# Antibody Fv designs against a Pseudoalteromonas helix-turn-helix regulator

The starting design was an antibody Fv that sat with both variable domains against a helix-turn-helix transcriptional regulator from Pseudoalteromonas. All structures and outcomes here are a computer model's predictions, not laboratory measurements.

Target (possibly one domain of the protein): MDKLLTADELAIFLRTSRAQIYNTINKGGDGVDIPQSIKLGRRRLWPRCAIDQWVEHKLSEMKDKTPEEVIITAEKTINRI

Starting design: VH: EVKLLESGPGLVQPSQTLSLTCTVSGFSRRLQVDSWVRQPPGKGLEWIAAILLVGRKIYNSALKSRLSINRDTSKSQVFLKMNSLQTEDTAIYFCTRDELPPELEYWGPGTMVTVSS VL: DIQMTQSPPSLSASLGDKVTITCQASQDIDTALAWYQQKPGKAPRQLIRYASTLDLGTPSRFSGSGSGRDFSFSISNVASEDIASYYCLQLSMRNTFGAGTKLEIK

Numbering is sequential along each chain, not by an antibody scheme. VH covered a largely hydrophobic helical surface: VH L31, L53, V54 and L100 between them contacted target F13, I51, W54 and V55. Beside it, VL A32, Y50 and L91 gathered around target I12. Target R15, in a loop, lay against VH L52 and I58 and hydrogen-bonded to VL N95. Two pairs of like charges sat close together, VH R29 with target R48 and VL D30 with target D8.

Each step was made on the working design, the best one up to that point, and compared with it.

Step 1. VH E99D + E103G + E105L lowered predicted affinity. In CDR-H3, E103 had formed a salt bridge with target K3, E99 had grazed target F13, and E105 had no consistent contact. Glycine cannot keep that salt bridge and makes a loop more flexible, either of which may have mattered. The variant had no reliable pose, and the three changes could not be judged separately.

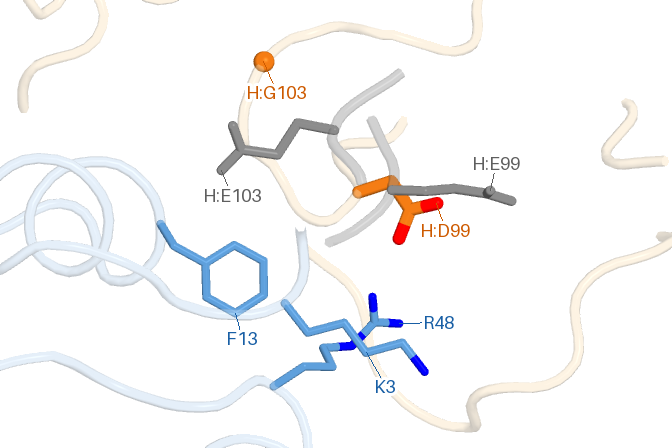
VH E99D and E103G near target K3, F13 and R48, with old side chains in gray, new ones in orange and target residues in blue. Here and below, any dashes link polar atoms that lie close in one sampled model; the text goes by what most predictions agree on, which may be fewer bonds.

Step 2. VH R56Y + VH L100I + VL D30L was predicted to be damaging. VH R56 had hydrogen-bonded to the backbone of target L14 and rested on target I78, VH L100 had lain against target F13 and I51, and VL D30 had hydrogen-bonded to the backbone of target R18. The model could not place the variant with confidence. Disrupting both backbone bonds may have outweighed removing the acid near target D8.

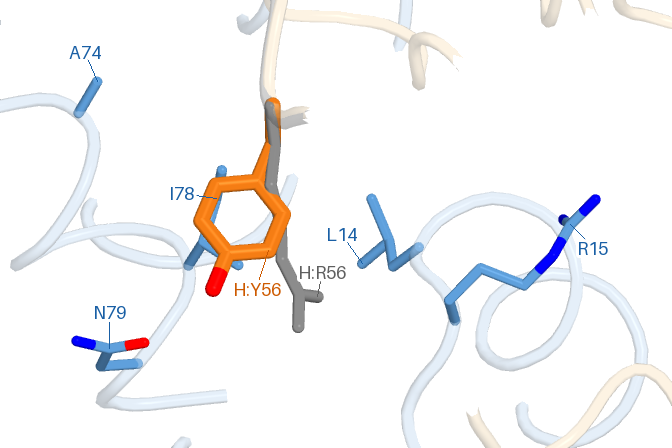
VH R56Y, laid onto the earlier design's pose, with target L14, R15 and I78.

Step 3. With VH V54L alone, predicted affinity was much lower. This CDR-H2 valine had contacted target W54, V55 and K58. Leucine is also hydrophobic, but it is longer and branches farther from the backbone. It may have fitted poorly in this version of the binder, although there was no dependable pose to show how.

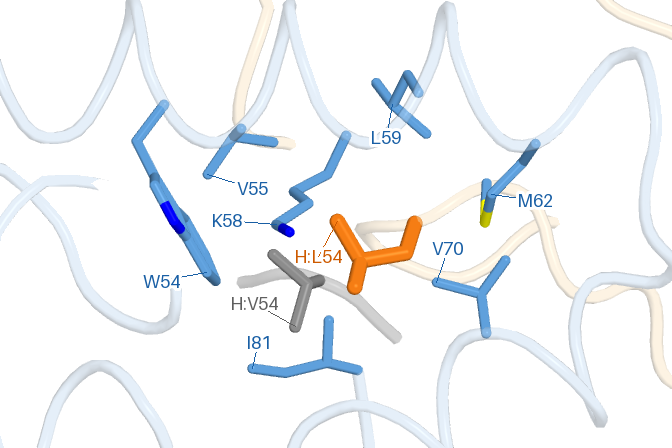
VH V54L with target W54, V55, K58, L59 and M62.

Step 4. VH I58F + VH E103P + VL L91F gave far lower predicted affinity. Aromatic rings replaced the aliphatic side chains that had met target R15 (VH I58) and target I12 (VL L91). Proline removed the VH salt bridge to target K3 and would have constrained CDR-H3. Crowding or loop distortion was plausible, but the variant's placement was too uncertain to tell.

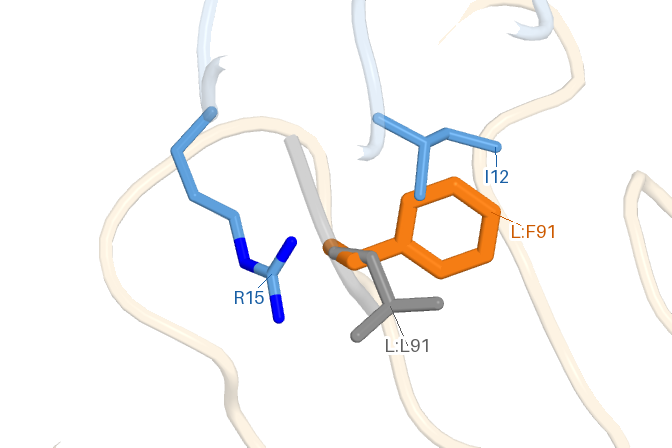
VL L91F, laid onto the earlier design's pose, with target I12 and R15.

Step 5. VH R30L was predicted to be severely damaging. The CDR-H1 arginine had made no lasting contact with the target, yet its replacement left no convincing pose. The contacts did not explain this. One possibility is that the positive charge helped orient the loop toward the nearby acidic target residues D52 and E56.

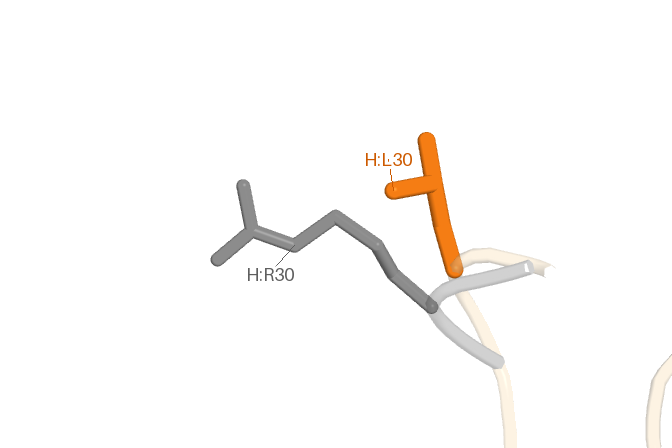
VH R30L, laid onto the earlier design's pose, with no target residue close enough to be drawn.

Step 6. VL T31I raised predicted affinity. The CDR-L1 threonine had only brushed target D8 and I12, whereas isoleucine settled against D8. It keeps threonine's branched shape with a larger, nonpolar surface, which probably fitted more closely against this edge of the target helix. The variant became the working design.

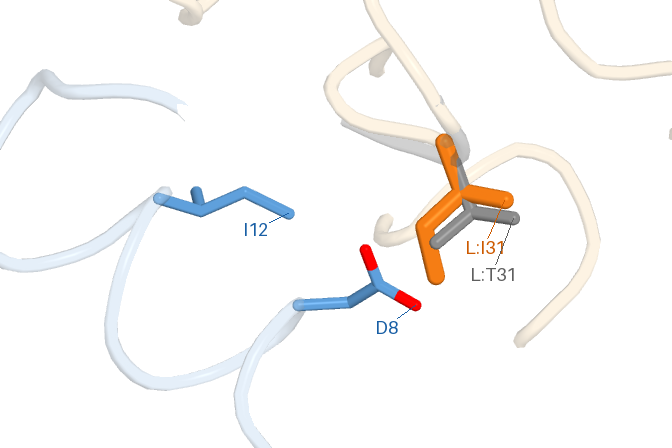
VL T31I with target D8 and I12.

Step 7. Predicted affinity fell sharply with VH L52I + VL I31T + VL L91M + VL N95Y. The set undid the previous gain and altered the side chain that VL position 91 presented to target I12. It also replaced two partners of target R15: VH L52, which had rested on it, and VL N95, which had hydrogen-bonded to it. Tyrosine may have been too bulky to keep that bond, but without a trustworthy pose the loss could not be apportioned.

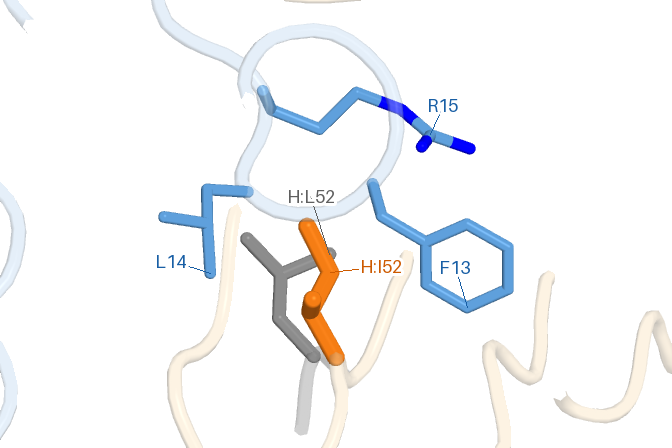
VH L52I, laid onto the earlier design's pose, with target F13, L14 and R15.

Step 8. VH R29S + V54L + G55N was predicted to be advantageous. Serine removed the positive charge beside target R48 and touched that residue only lightly. VH L54 kept the contacts with target W54, V55 and K58 and extended to target L59, while VH N55 made no consistent contact. Elsewhere, VH I58 loosened from target R15, and VL S92 lost a backbone hydrogen bond with target T16.

Relief of repulsion and wider hydrophobic contact were plausible reasons for the gain. Since V54L alone had been very damaging in step 3, its effect appeared to depend on the rest of the sequence. All three changes were carried forward.

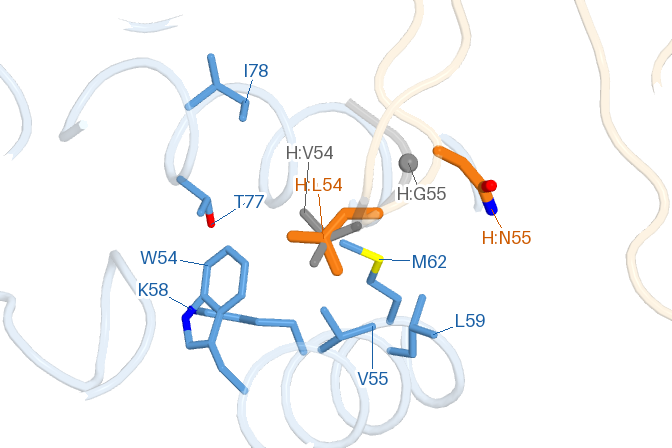
VH V54L and G55N with target W54, V55, K58, L59 and M62.

Step 9. For VH P101G, predicted affinity was lower. The proline had lain against target R48, but glycine only skimmed target F13 and R15, and the pose shifted. VH L52 and L54 picked up target I81, while VH L31 lost target R48 and I51 and VH V33 lost target F13. Proline's rigid ring probably helped hold CDR-H3, and with it the Fv, in position.

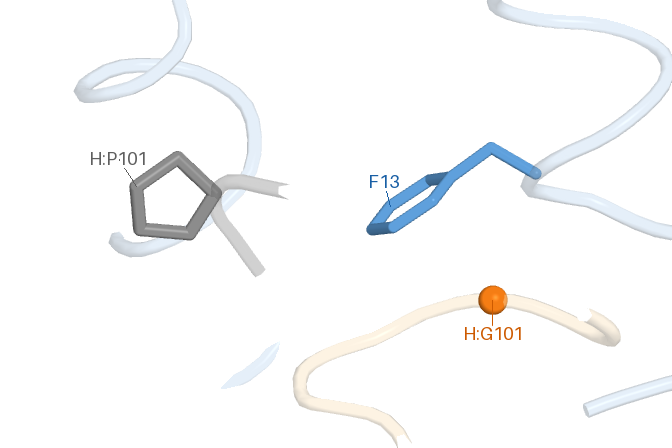
VH P101G with target F13, the old binder laid onto the new pose.

Step 10. VH S29G + VH L100I + VL Y50F + VL N95I was predicted to be highly damaging. VH G29 still grazed target R48. VH I100 kept the leucine's contacts and added a backbone hydrogen bond to target R48, and VL F50 added target F13 to E9 and I12. However, VL I95 could not replace asparagine's hydrogen bond to target R15, VL D30 lost its bond to the target R18 backbone, and VH L53 left target F13. The lost polar anchors may have counted for more than the new contacts. The working design stayed as it was.

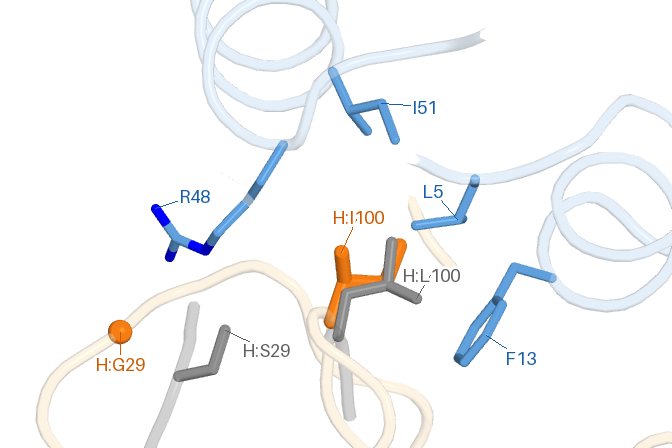
VH L100I and S29G with target L5, F13, R48 and I51.

Step 11. VL D30E was predicted to be tolerated, with essentially unchanged affinity. Glutamate kept the hydrogen bond to the target R18 backbone, and its longer chain lay along target S17 and R18. It still put a negative charge near target D8, so the main chemistry of the site was probably little altered. The change was not kept at this step.

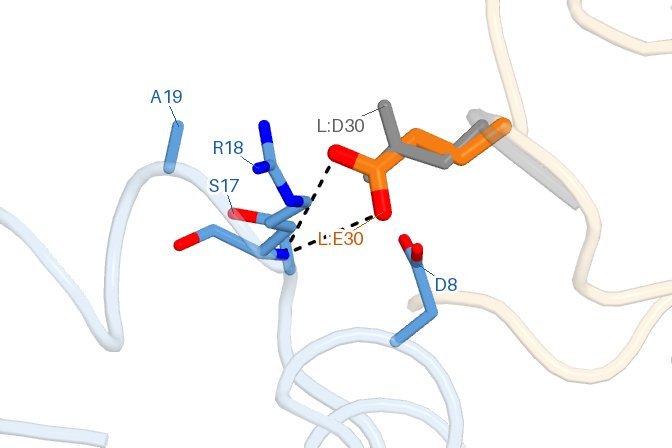
VL D30E with target D8, S17, R18 and A19.

Step 12. VH S29N + VH V33D + VH P101Q + VL Y50K left predicted affinity far lower. VH S29 had been a marginal contact, but VH V33 had met target F13, VH P101 target R48, and VL Y50 target E9 and I12. No credible pose emerged. Placing charges against hydrophobic F13 and I12 was a likely cost, as was losing the proline, though neither was isolated here.

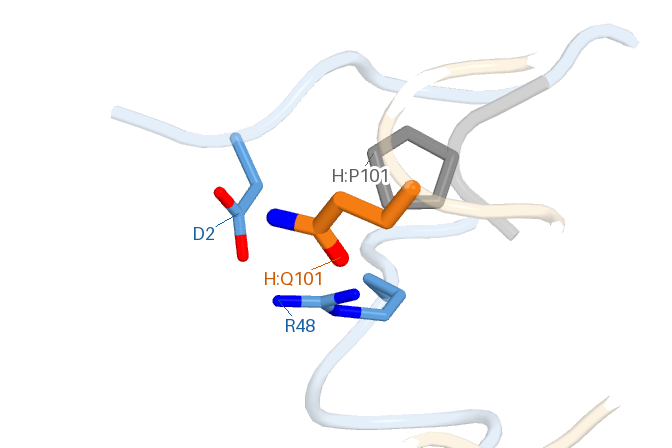
VH P101Q, laid onto the earlier design's pose, with target D2 and R48.

Step 13. VL S92E brought a large drop in predicted affinity. The CDR-L3 serine had lightly touched target R15 and T16. Glutamate reached target S17 instead, and VL D30 lost its hydrogen bond to the target R18 backbone. A second, larger acid near this target loop may have crowded or repelled VL D30.

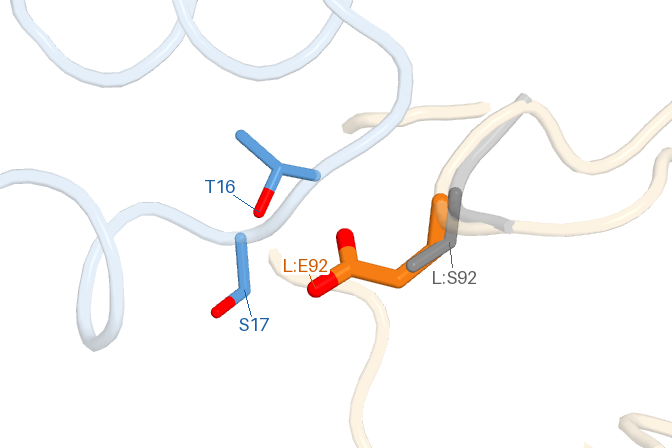
VL S92E with target T16 and S17.

Step 14. Predicted affinity was about the same with VH L53V + VL D30E + VL M93G. The smaller VH V53 still reached target F13 and V55, and VL G93, like the methionine, hardly met target R15. VL E30 rested on target R18 without the backbone hydrogen bond, and VH V33 gained contact with target R15. Small gains and losses may have cancelled, and none of the changes was kept.

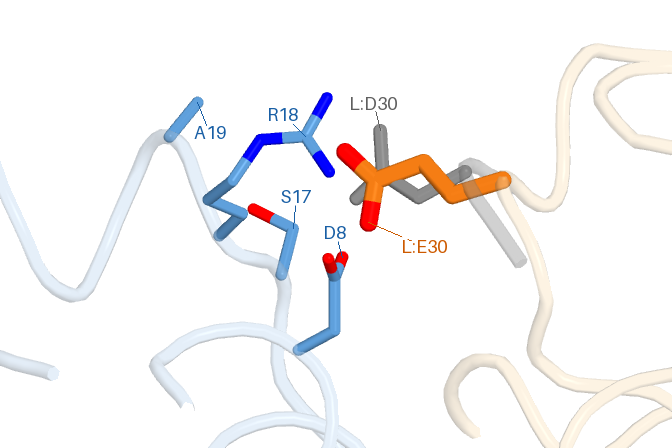
VL D30E with target D8, S17, R18 and A19.

Step 15. With VH I58L + VH E103G + VL D30E + VL N95S, predicted affinity was higher. VH L58 restored close contact with target R15, VL S95 preserved the hydrogen bond to it, and the backbone of VL M93 added another. VL E30 behaved as in step 11. VH E103 no longer had a steady contact, so unlike in step 1, glycine removed no salt bridge. Because D30E alone had been neutral, better enclosure of target R15 was the likelier explanation, though no change was isolated as the cause. All four were kept.

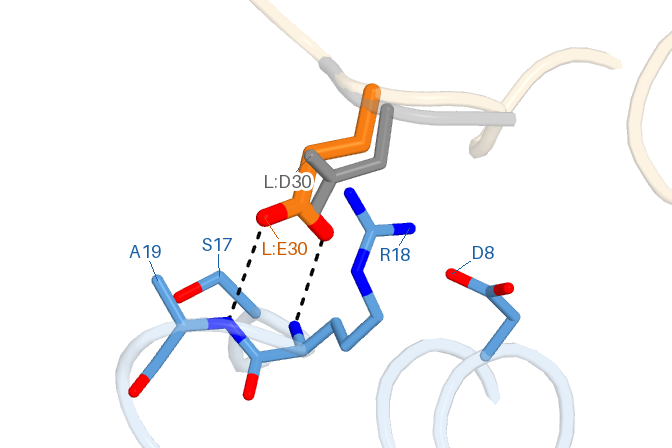
VL D30E beside target D8, S17, R18 and A19.

The step 15 design was the best overall, with much higher predicted affinity than the start and a moderately confident modelled interface. It carried VH R29S + V54L + G55N + I58L + E103G and VL D30E + T31I + N95S. In its model, VH S29 hydrogen-bonded to target R48, VH R30 formed salt bridges with target D52 and E56, and VH L54 reached as far as target M62.

Final design: VH: EVKLLESGPGLVQPSQTLSLTCTVSGFSSRLQVDSWVRQPPGKGLEWIAAILLLNRKLYNSALKSRLSINRDTSKSQVFLKMNSLQTEDTAIYFCTRDELPPGLEYWGPGTMVTVSS VL: DIQMTQSPPSLSASLGDKVTITCQASQDIEIALAWYQQKPGKAPRQLIRYASTLDLGTPSRFSGSGSGRDFSFSISNVASEDIASYYCLQLSMRSTFGAGTKLEIK

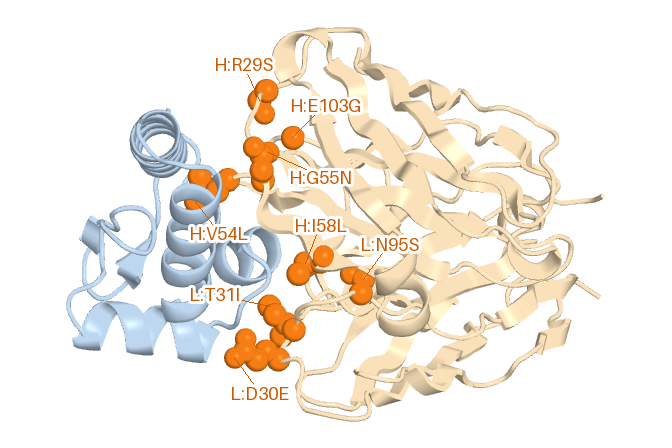
The final complex, with the target in pale blue, the binder in pale orange and side chains that differ from the start as orange spheres.

For this target, the predictions favored aliphatic side chains at VH 31, 33, 53, 54 and 100 over target F13, I51, W54 and V55, with leucine at VH 54 succeeding only alongside other changes. Around target D8 and I12, they favored isoleucine at VL 31, with VL A32, Y50 and L91 retained. Target R15 was best served by leucines at VH 52 and 58 and a small hydrogen-bonding side chain at VL 95. The best design also had arginine at VH 30 facing the acidic patch, a neutral polar residue at VH 29 beside target R48, and backbone-binding side chains at VH 56 (arginine) and VL 30 (an acid).

The clearest things to avoid, as predicted from single changes, were leucine at VH 30, glycine in place of VH P101 and glutamate at VL 92. Combined changes also argued, less directly, against bulky aromatics at VH 58, VL 91 and VL 95, and against charges facing target I12 and F13.